Student: One residue on this target stands out to me: an aspartate at the edge of a largely greasy patch. The target is a class II aldolase/adducin family protein from Microbacteriaceae, and I have its sequence and that of the starting binder.
Target: MIPAHIEHIVRTQIVQTCRRLQDEGLVVGTAGNVSVRLDDGILITPSATAYETMDEDDICAVADDGRAIDPPQSPSSELGLHLAAYAASPSANAVVHFHGRWSCAAAACIADALPIIHYYAARLDAPVAVVPYAHFGSPELAASVGGALTTRRAVLMANHGATVTGRTLKEAFENARLLEWLCRLHIDSGASGKRLVLSDADAGVVAETYARRESKGRSR
Starting binder: SNDGEASPEQTKKMKKLFKEYEEENDSSVKLTDKEKDMVIKVLAKAGLVSDDPEKNKEAVAEVYKALA

Predicted starting complex, target first:
């Protein structure tokens, strides 16, 4: 009784996050999907459902083994990459897969990793990898995304889009916005012909600074 | 920043808000201490537990609305 009612609150947060993704240009059509991990499985967006008409009852419950529990409509066709992300990142409790314009542009022109041209990339455990193209919904795509997310909170998917993790749904949404912003910086700076790129050492110092601030706020 | 877990201090503050809501609204639903722990865990994973008392009050109100 209590778990089912509280689960509804999480369903509402997923629907609201999807609408914010759409409003901020991070999805095109029905592309994109959002999930939250709970103790006994995940809640994930359905396949092929318009965000403007989606409600809490459309959100799918999926067991840890990928079996759909509720509702009878199919979960997202990218369920596999959500499960792979959760397997790769034990601290992740939310996954956002999105097709932001600038993330897609970066994923169309970068082969290995997004160059670190702004120190905020350290919040994503930069550098953000670009995994090779594979068919949407395929086990190959899920494996590539999962592999990249073992040490990172974000991945670009060549010729496709992006996937991010968060310890909460709010953090995952903010990471999606941050990745889109970093990708826009990359594209916009390309006209200059050369970018100043932070070393891994400098990025590492920033990451350590964020970790210390988070520990102090975590005593919070 | 949300790490998906409520700190002991946040948990204590949230439990106080649950008690205050039940008393102020004459709630027919009363949560046990263990039920409050379970609810706080789920809210924290969703990013609904913070240091902002007004946001926390809104989250508590949504819990009782969902249970009604």
């Amino acid at each position: 009784m209590i778990p089912a009612h509280i689960e509804h609150i999480v369903r509402t947060q997923i629907v609201q996050t999807c609408r914010r993704l759409q409003d901020e240009g991070l999805v095109v059509g029905t592309a994109g999907n959002v999930s939250v991990r709970l103790d006994d499985g995940i809640l994930i967006t359905p396949s092929a459902t318009a965000y403007e008409t989606m409600d809490e009852d459309d959100i799918c419950a999926v067991a840890d083994d990928g079996r759909a529990i509720d509702p009878p409509q199919s979960p997202s066709s990218e369920l596999g990459l959500h499960l792979a992300a959760y397997a790769a990142s034990p601290s992740a409790n939310a996954v956002v897969h999105f097709h932001g314009r600038w993330s897609c542009a970066a994923a169309a022109c970068i082969a290995d990793a997004l160059p670190i041209i702004h120190y905020y990339a350290a919040r994503l455990d930069a550098p953000v990898a670009v995994v090779p193209y594979a068919h949407f919904g395929s086990p190959e795509l899920a494996a590539s995304v999962g592999g990249a997310l073992t040490t990172r909170r974000a991945v670009l998917m060549a010729n496709h889009g992006a996937t991010v993790t968060g310890r909460t749904l709010k953090e995952a949404f903010e990471n999606a916005r941050l990745l889109e912003w970093l990708c826009r910086l990359h594209i916009d700076s390309g006209a200059s012909g050369k970018r100043l790129v932070l070393s891994d050492a400098d990025a590492g110092v920033v990451a350590e600074t964020y970790a210390r601030r988070e520990s102090k706020g975590r005593s919070r | 920043s949300n790490d998906g877990e409520a700190s002991p201090e946040q948990t204590k503050k949230m439990k106080k808000l649950f008690k205050e809501y039940e008393e102020e609204n004459d709630s027919s639903v009363k949560l046990t201490d263990k039920e409050k722990d379970m609810v706080i865990k789920v809210l924290a994973k969703a990013g609904l537990v913070s240091d902002d008392p007004e946001k926390n009050k809104e989250a508590v109100a949504e819990v009782y609305k969902a249970l009604a």
How does the binder meet that aspartate, the target's D39?

Tutor: With two lysines from its second helix, K41 and K45, each modelled in a salt bridge to D39. Alongside, the binder's M38, V39, V42 and L43 lie against the target's P3, I6 and I9, while V63, A66 and L67 on the third helix cover I2, H5, I6 and I9. In the N-terminal loop, D3 pairs with the target's R218. Structures and rankings alike are computed estimates; nobody has measured binding here.

Student: The first candidate carries E5K, E35R and L48F. E5 lightly contacts the target's R218, E35 grazes I2, and L48, in the loop after helix 2, rests on Q13. What happens?

Tutor: It ranks lower than the start, which remains the best design so far. The model places none of the new side chains reliably. K5 would bring a positive charge near R218, which may hurt, but the three edits can't be separated.

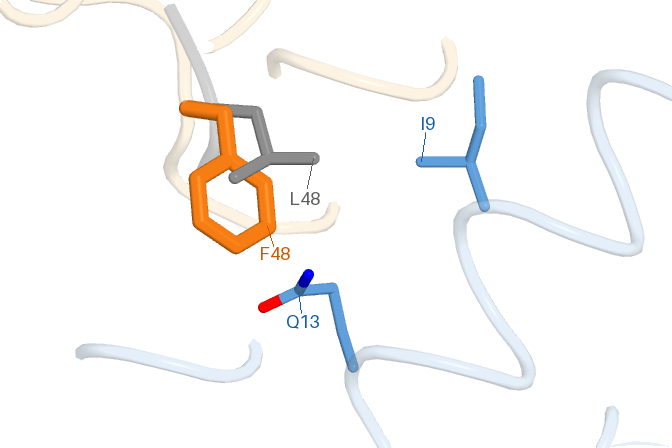
L48F beside the target's I9 and Q13, with the old side chain in gray, the new one in orange and the target's residues in blue. Throughout, dashed lines are the polar contacts of just the one model drawn; some don't hold up in repeat predictions, and the text doesn't count them.

Student: Next, V42D, K45S and L67W. V42 sits against the target's I6, K45 pairs with D39 and lies along N93, and L67 covers I2 and H5.

Tutor: This candidate also ranks lower, so the start still leads. No dependable placement emerges. D42 would set a charge against greasy I6, and S45 can't replace lysine's charge; either could contribute, as could W67.

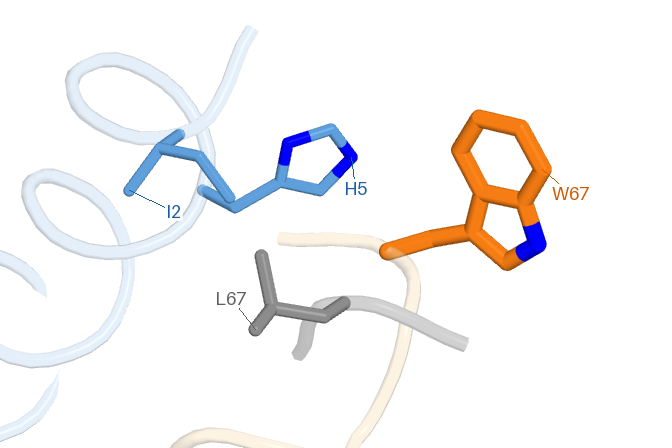
L67W laid onto the earlier design's pose, near the target's I2 and H5.

Student: Now the N-terminal loop: N2E, D3N and E5I. N2 skims the target's R167, T168, K170 and E171, D3 holds its salt bridge to R218, and E5 only brushes R218.

Tutor: The candidate ranks far higher and becomes the best design so far. Oddly, the D3 salt bridge is gone: N3 makes only light contact with N93, R167 and T168, I5 has no steady partner, and E2 sits near the like-charged E214. Meanwhile E35 and M38 now reach I6, and V39 reaches I9. That added greasy contact may help, but the loop contacts don't explain the gain, and no single edit can claim it.

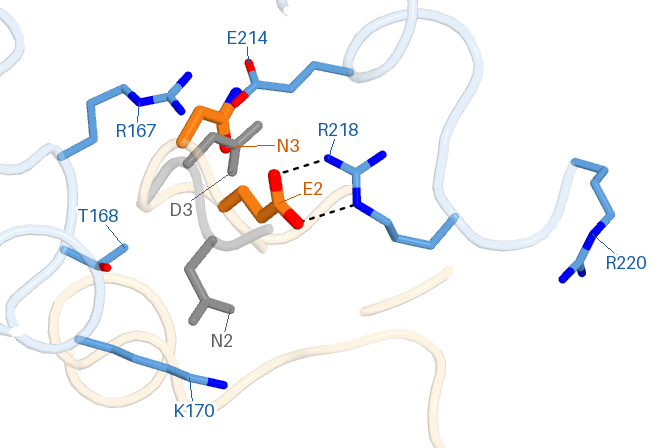
N2E and D3N near the target's R167, T168, K170, E214, R218 and R220.

Student: Building on that, E2L, A46Y and L48A. E2 is the residue near E214, A46 on helix 2 touches the target's Q13 and makes a backbone hydrogen bond with K170, and L48 rests on Q13.

Tutor: It ranks far lower, and the best design so far stands. The new side chains have no trustworthy position. Tyrosine is much bulkier than alanine, so crowding at 46 is one possibility among three edits.

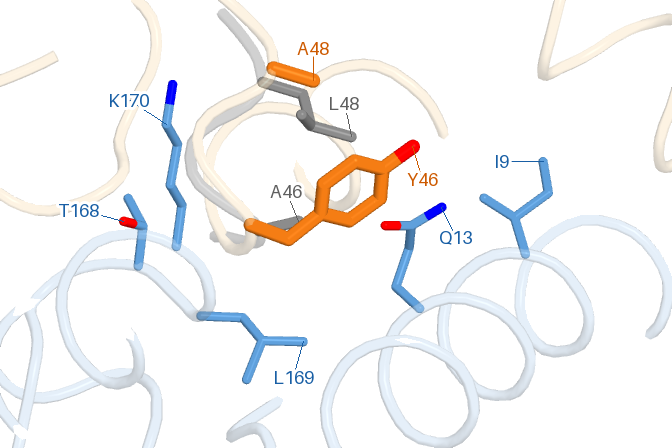
A46Y and L48A near the target's I9, Q13, T168, L169 and K170.

Student: A single edit this time, M38Q. M38 lies against the target's P3 and I6.

Tutor: Far lower in the ranking, so M38 stays. Q38 merely grazes I2. E35 moves from I6 to I2, V39 loses I9 and V42 loses V10, though A66 picks up I9. A polar side chain probably suits this greasy spot poorly.

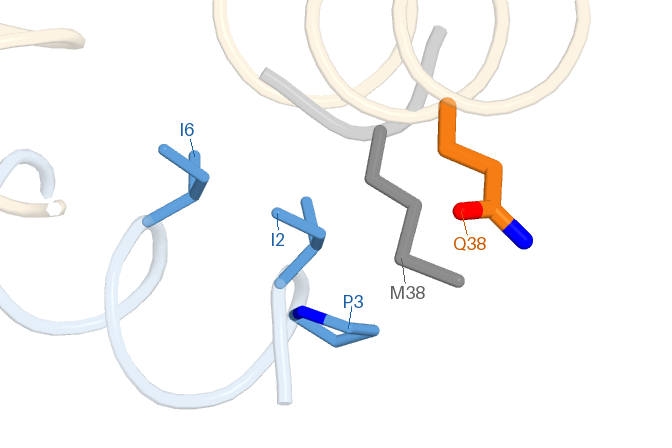
M38Q near the target's I2, P3 and I6.

Student: What about E2Y alone? E2 has that awkward acidic neighbor, the target's E214.

Tutor: Removing the like charge might sound helpful, yet the candidate ranks far lower and isn't carried forward. Y2 rests on K170, and V63, A66 and L67 gain contact with I6, I9 and I2 respectively. Against that, E35 and M38 lose I6 and V39 loses I9. The contacts leave the size of the drop unexplained.

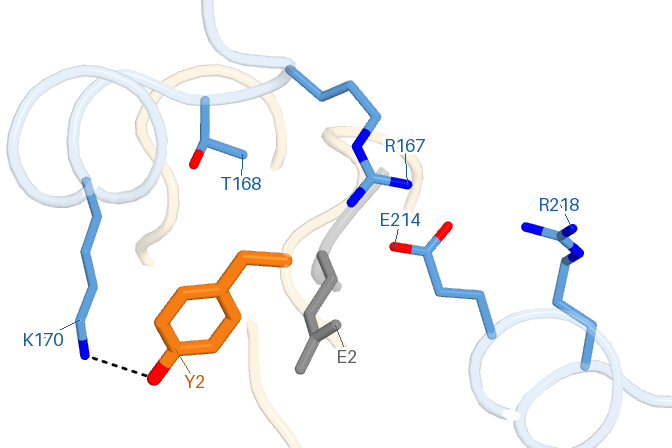
E2Y near the target's R167, T168, K170, E214 and R218.

Student: Then E2G, K45F and L67A together. E2 is still near E214; K45 pairs with D39, lies along N93 and has a backbone hydrogen bond with L169; L67 covers H5.

Tutor: The best design so far keeps its place, because this one ranks far lower. Its contacts can't be read with confidence. Phenylalanine has no charge to offer D39, a likely handicap, though the other two edits may share the blame.

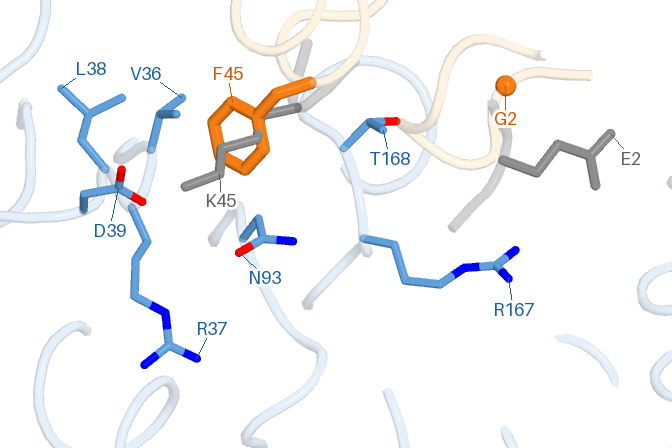
K45F and E2G near the target's V36, R37, L38, D39, N93, R167 and T168.

Student: Could L67G on its own be tolerated? L67, on helix 3, rests against the target's H5.

Tutor: The prediction says no: it ranks far lower, and L67 is kept. G67 has no reliable placement. Glycine lacks the greasy side chain that covered H5, which probably matters.

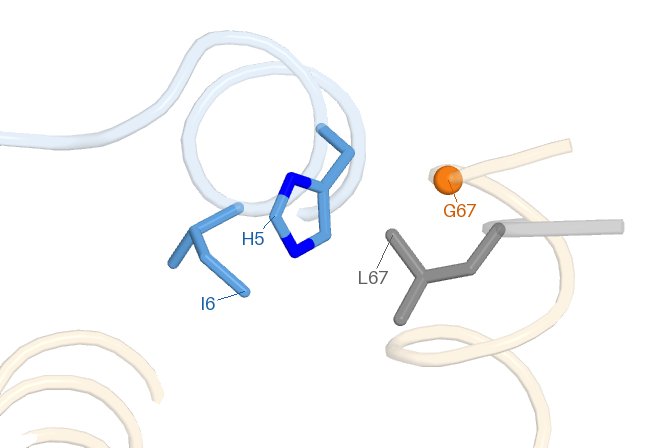
L67G near the target's H5 and I6.

Student: And K45W by itself? K45 has the D39 salt bridge, the contact with N93 and the backbone bond with L169.

Tutor: It ranks far lower, leaving the best design so far unchanged. W45 can't be placed with confidence. Tryptophan is large but uncharged, so it can't keep the salt bridge, the likeliest reason for the fall.

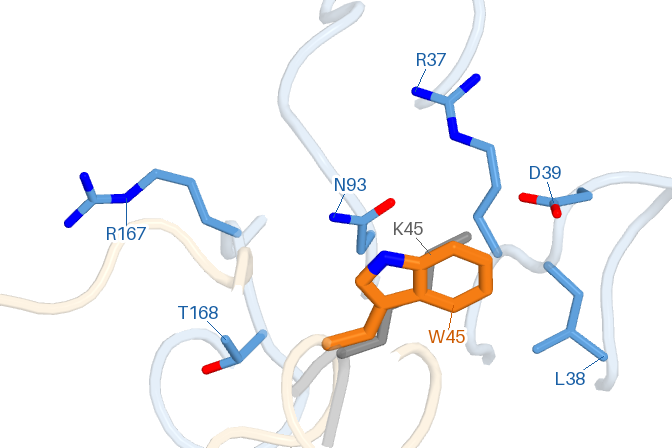
K45W laid onto the earlier design's pose, near the target's R37, L38, D39, N93, R167 and T168.

Student: Back to position 38, with M38E. The methionine still covers the target's P3 and I6.

Tutor: Another candidate that ranks far lower; methionine remains. E38 has only slight contact with P3. K41 now also lies against D39, V63 gains I6 and A66 gains I9, but E35 loses I6, V39 loses I9 and V42 loses V10. A charged group among greasy residues is a plausible cause.

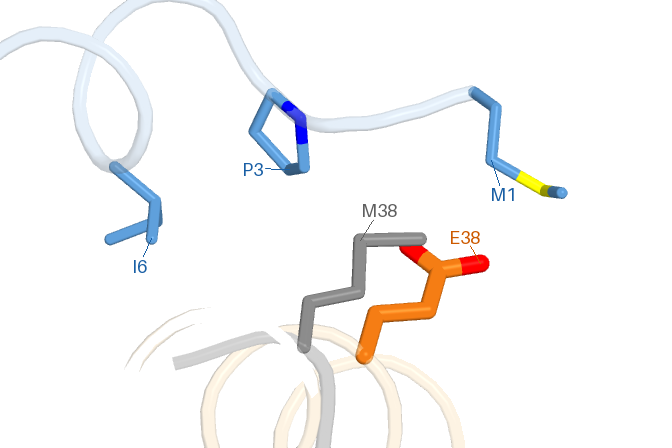
M38E near the target's M1, P3 and I6.

Student: The next candidate combines E2D, A46F and A66P. E2 is near E214, A46 touches Q13 and bonds through its backbone with K170, and A66 on helix 3 lightly meets H8 and I9.

Tutor: It ranks far lower and is dropped. None of the three replacements settles into a dependable position. Phenylalanine's bulk at 46 may be a problem, but the candidate doesn't isolate it.

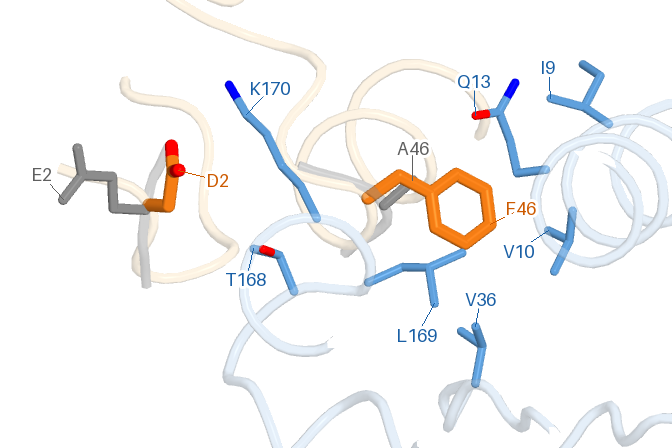
A46F and E2D near the target's I9, V10, Q13, V36, T168, L169 and K170.

Student: Suppose position 46 shrinks instead: A46G. That would give up alanine's contact with the target's Q13.

Tutor: It does, and yet the candidate ranks higher, becoming the best design so far. The backbone bond with K170 survives, K45's side chain adds a hydrogen bond to the backbone of R37, and L67 now reaches I9. Those gains may outweigh the lost contact, though why they follow from glycine isn't clear.

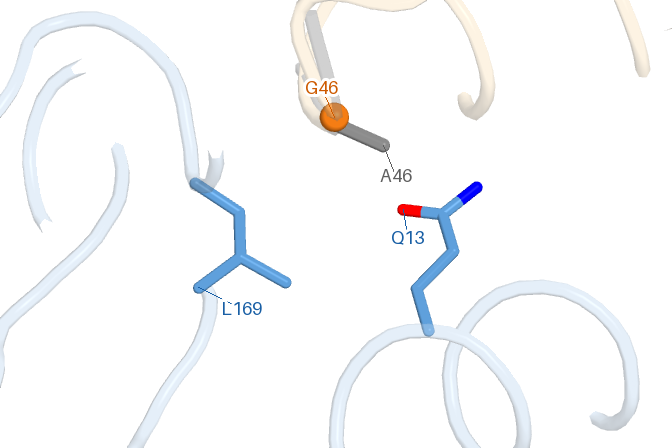
A46G near the target's Q13 and L169.

Student: With that new background, K45W comes up again. K45 now has the R37 bond as well as D39, N93 and L169.

Tutor: The ranking is again far lower, and lysine stays. As before, W45 has no reliable pose. Losing the positive charge beside D39 remains the simplest explanation, now in two backgrounds.

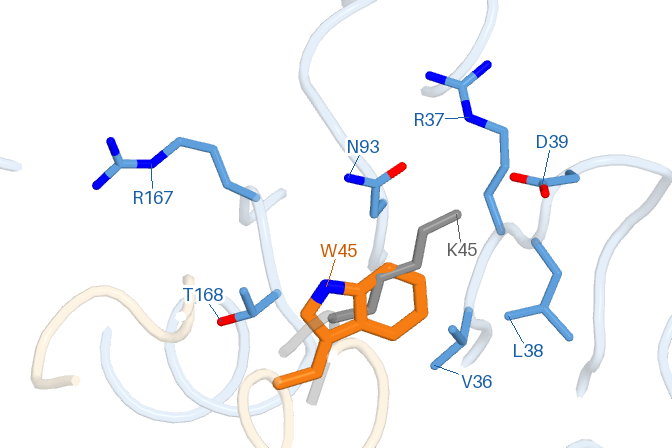
K45W near the target's V36, R37, L38, D39, N93, R167 and T168.

Student: On to helix 3 and A66I. The alanine only lightly meets the target's H8 and T12.

Tutor: This one ranks higher and is carried forward as the best design so far. I66 sits firmly against I9 and T12. A larger greasy side chain probably covers this part of the target's helix better than alanine's small one.

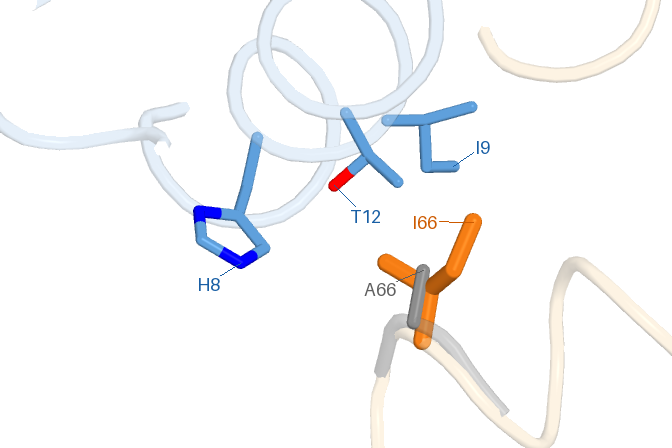
A66I near the target's H8, I9 and T12.

Student: Now G46L, L48M and A59S. G46 offers only its backbone bond with K170, L48 rests on Q13, and A59 has no steady target contact.

Tutor: The candidate ranks higher and takes over as the best design so far. L46 reaches V10, Q13 and L169 while keeping the K170 bond. M48 stays on Q13, S59 still touches nothing steadily, and V42 loses I9. The new greasy contact at 46 is a likely contributor, but the edits aren't tested apart.

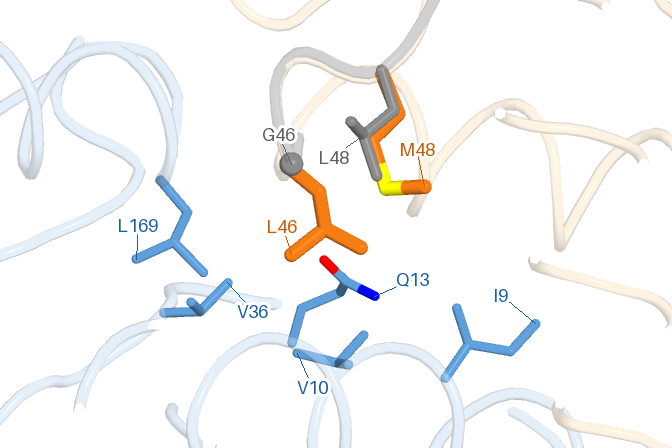
G46L and L48M near the target's I9, V10, Q13, V36 and L169.

Student: One more set: L43M, A44M and L46R. L43 lightly touches the target's I9, A44 lightly touches T168, and L46 has the contacts you just described.

Tutor: It ranks far lower, so the previous design holds. No new side chain is placed reliably. R46 would put a positive charge among greasy residues and near K170, which may be costly, though the two methionines could matter too.

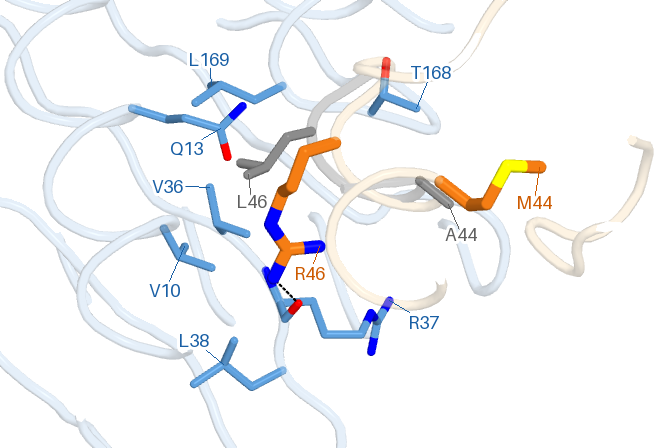
L46R and A44M near the target's V10, Q13, V36, R37, L38, T168 and L169.

Student: So which design finishes on top?

Tutor: The one with L46, M48 and S59, which is predicted to rank far higher than the start.
Final binder: SENGIASPEQTKKMKKLFKEYEEENDSSVKLTDKEKDMVIKVLAKLGMVSDDPEKNKESVAEVYKILA

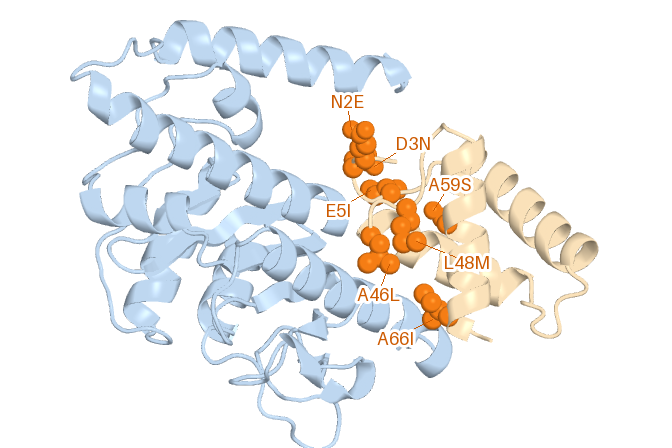
The whole final complex, with the target in pale blue, the binder in pale orange and the side chains that differ from the start as orange spheres.

Student: What, then, does this target want from a binder?

Tutor: The predictions favor a greasy face with a positive charge at its edge. At 45, keep lysine for D39: tryptophan fails alone twice, and serine and phenylalanine fail in company. K41 also pairs with D39, but goes untested. At 38, keep methionine against P3 and I6, since glutamine and glutamate each rank far lower alone.

On helix 3, leucine suits 67, where glycine fails alone, and isoleucine beats alanine at 66. At 46, glycine improves on alanine, and leucine then does well as part of a set. Tyrosine, phenylalanine and arginine appear only in sets that fall, so avoiding aromatic bulk or charge there is sensible but unproven. Position 48 accepts leucine or methionine against Q13; phenylalanine and alanine there also belong to failing sets. V42 faces I6 and V10, so an acid is a doubtful choice.

The loop calls for the most caution. E2, N3 and I5 arrive together with a large gain, and tyrosine at 2 undoes much of the promise, yet the contacts don't show why glutamate near E214 should be favored. Keep it, and treat the reason as open.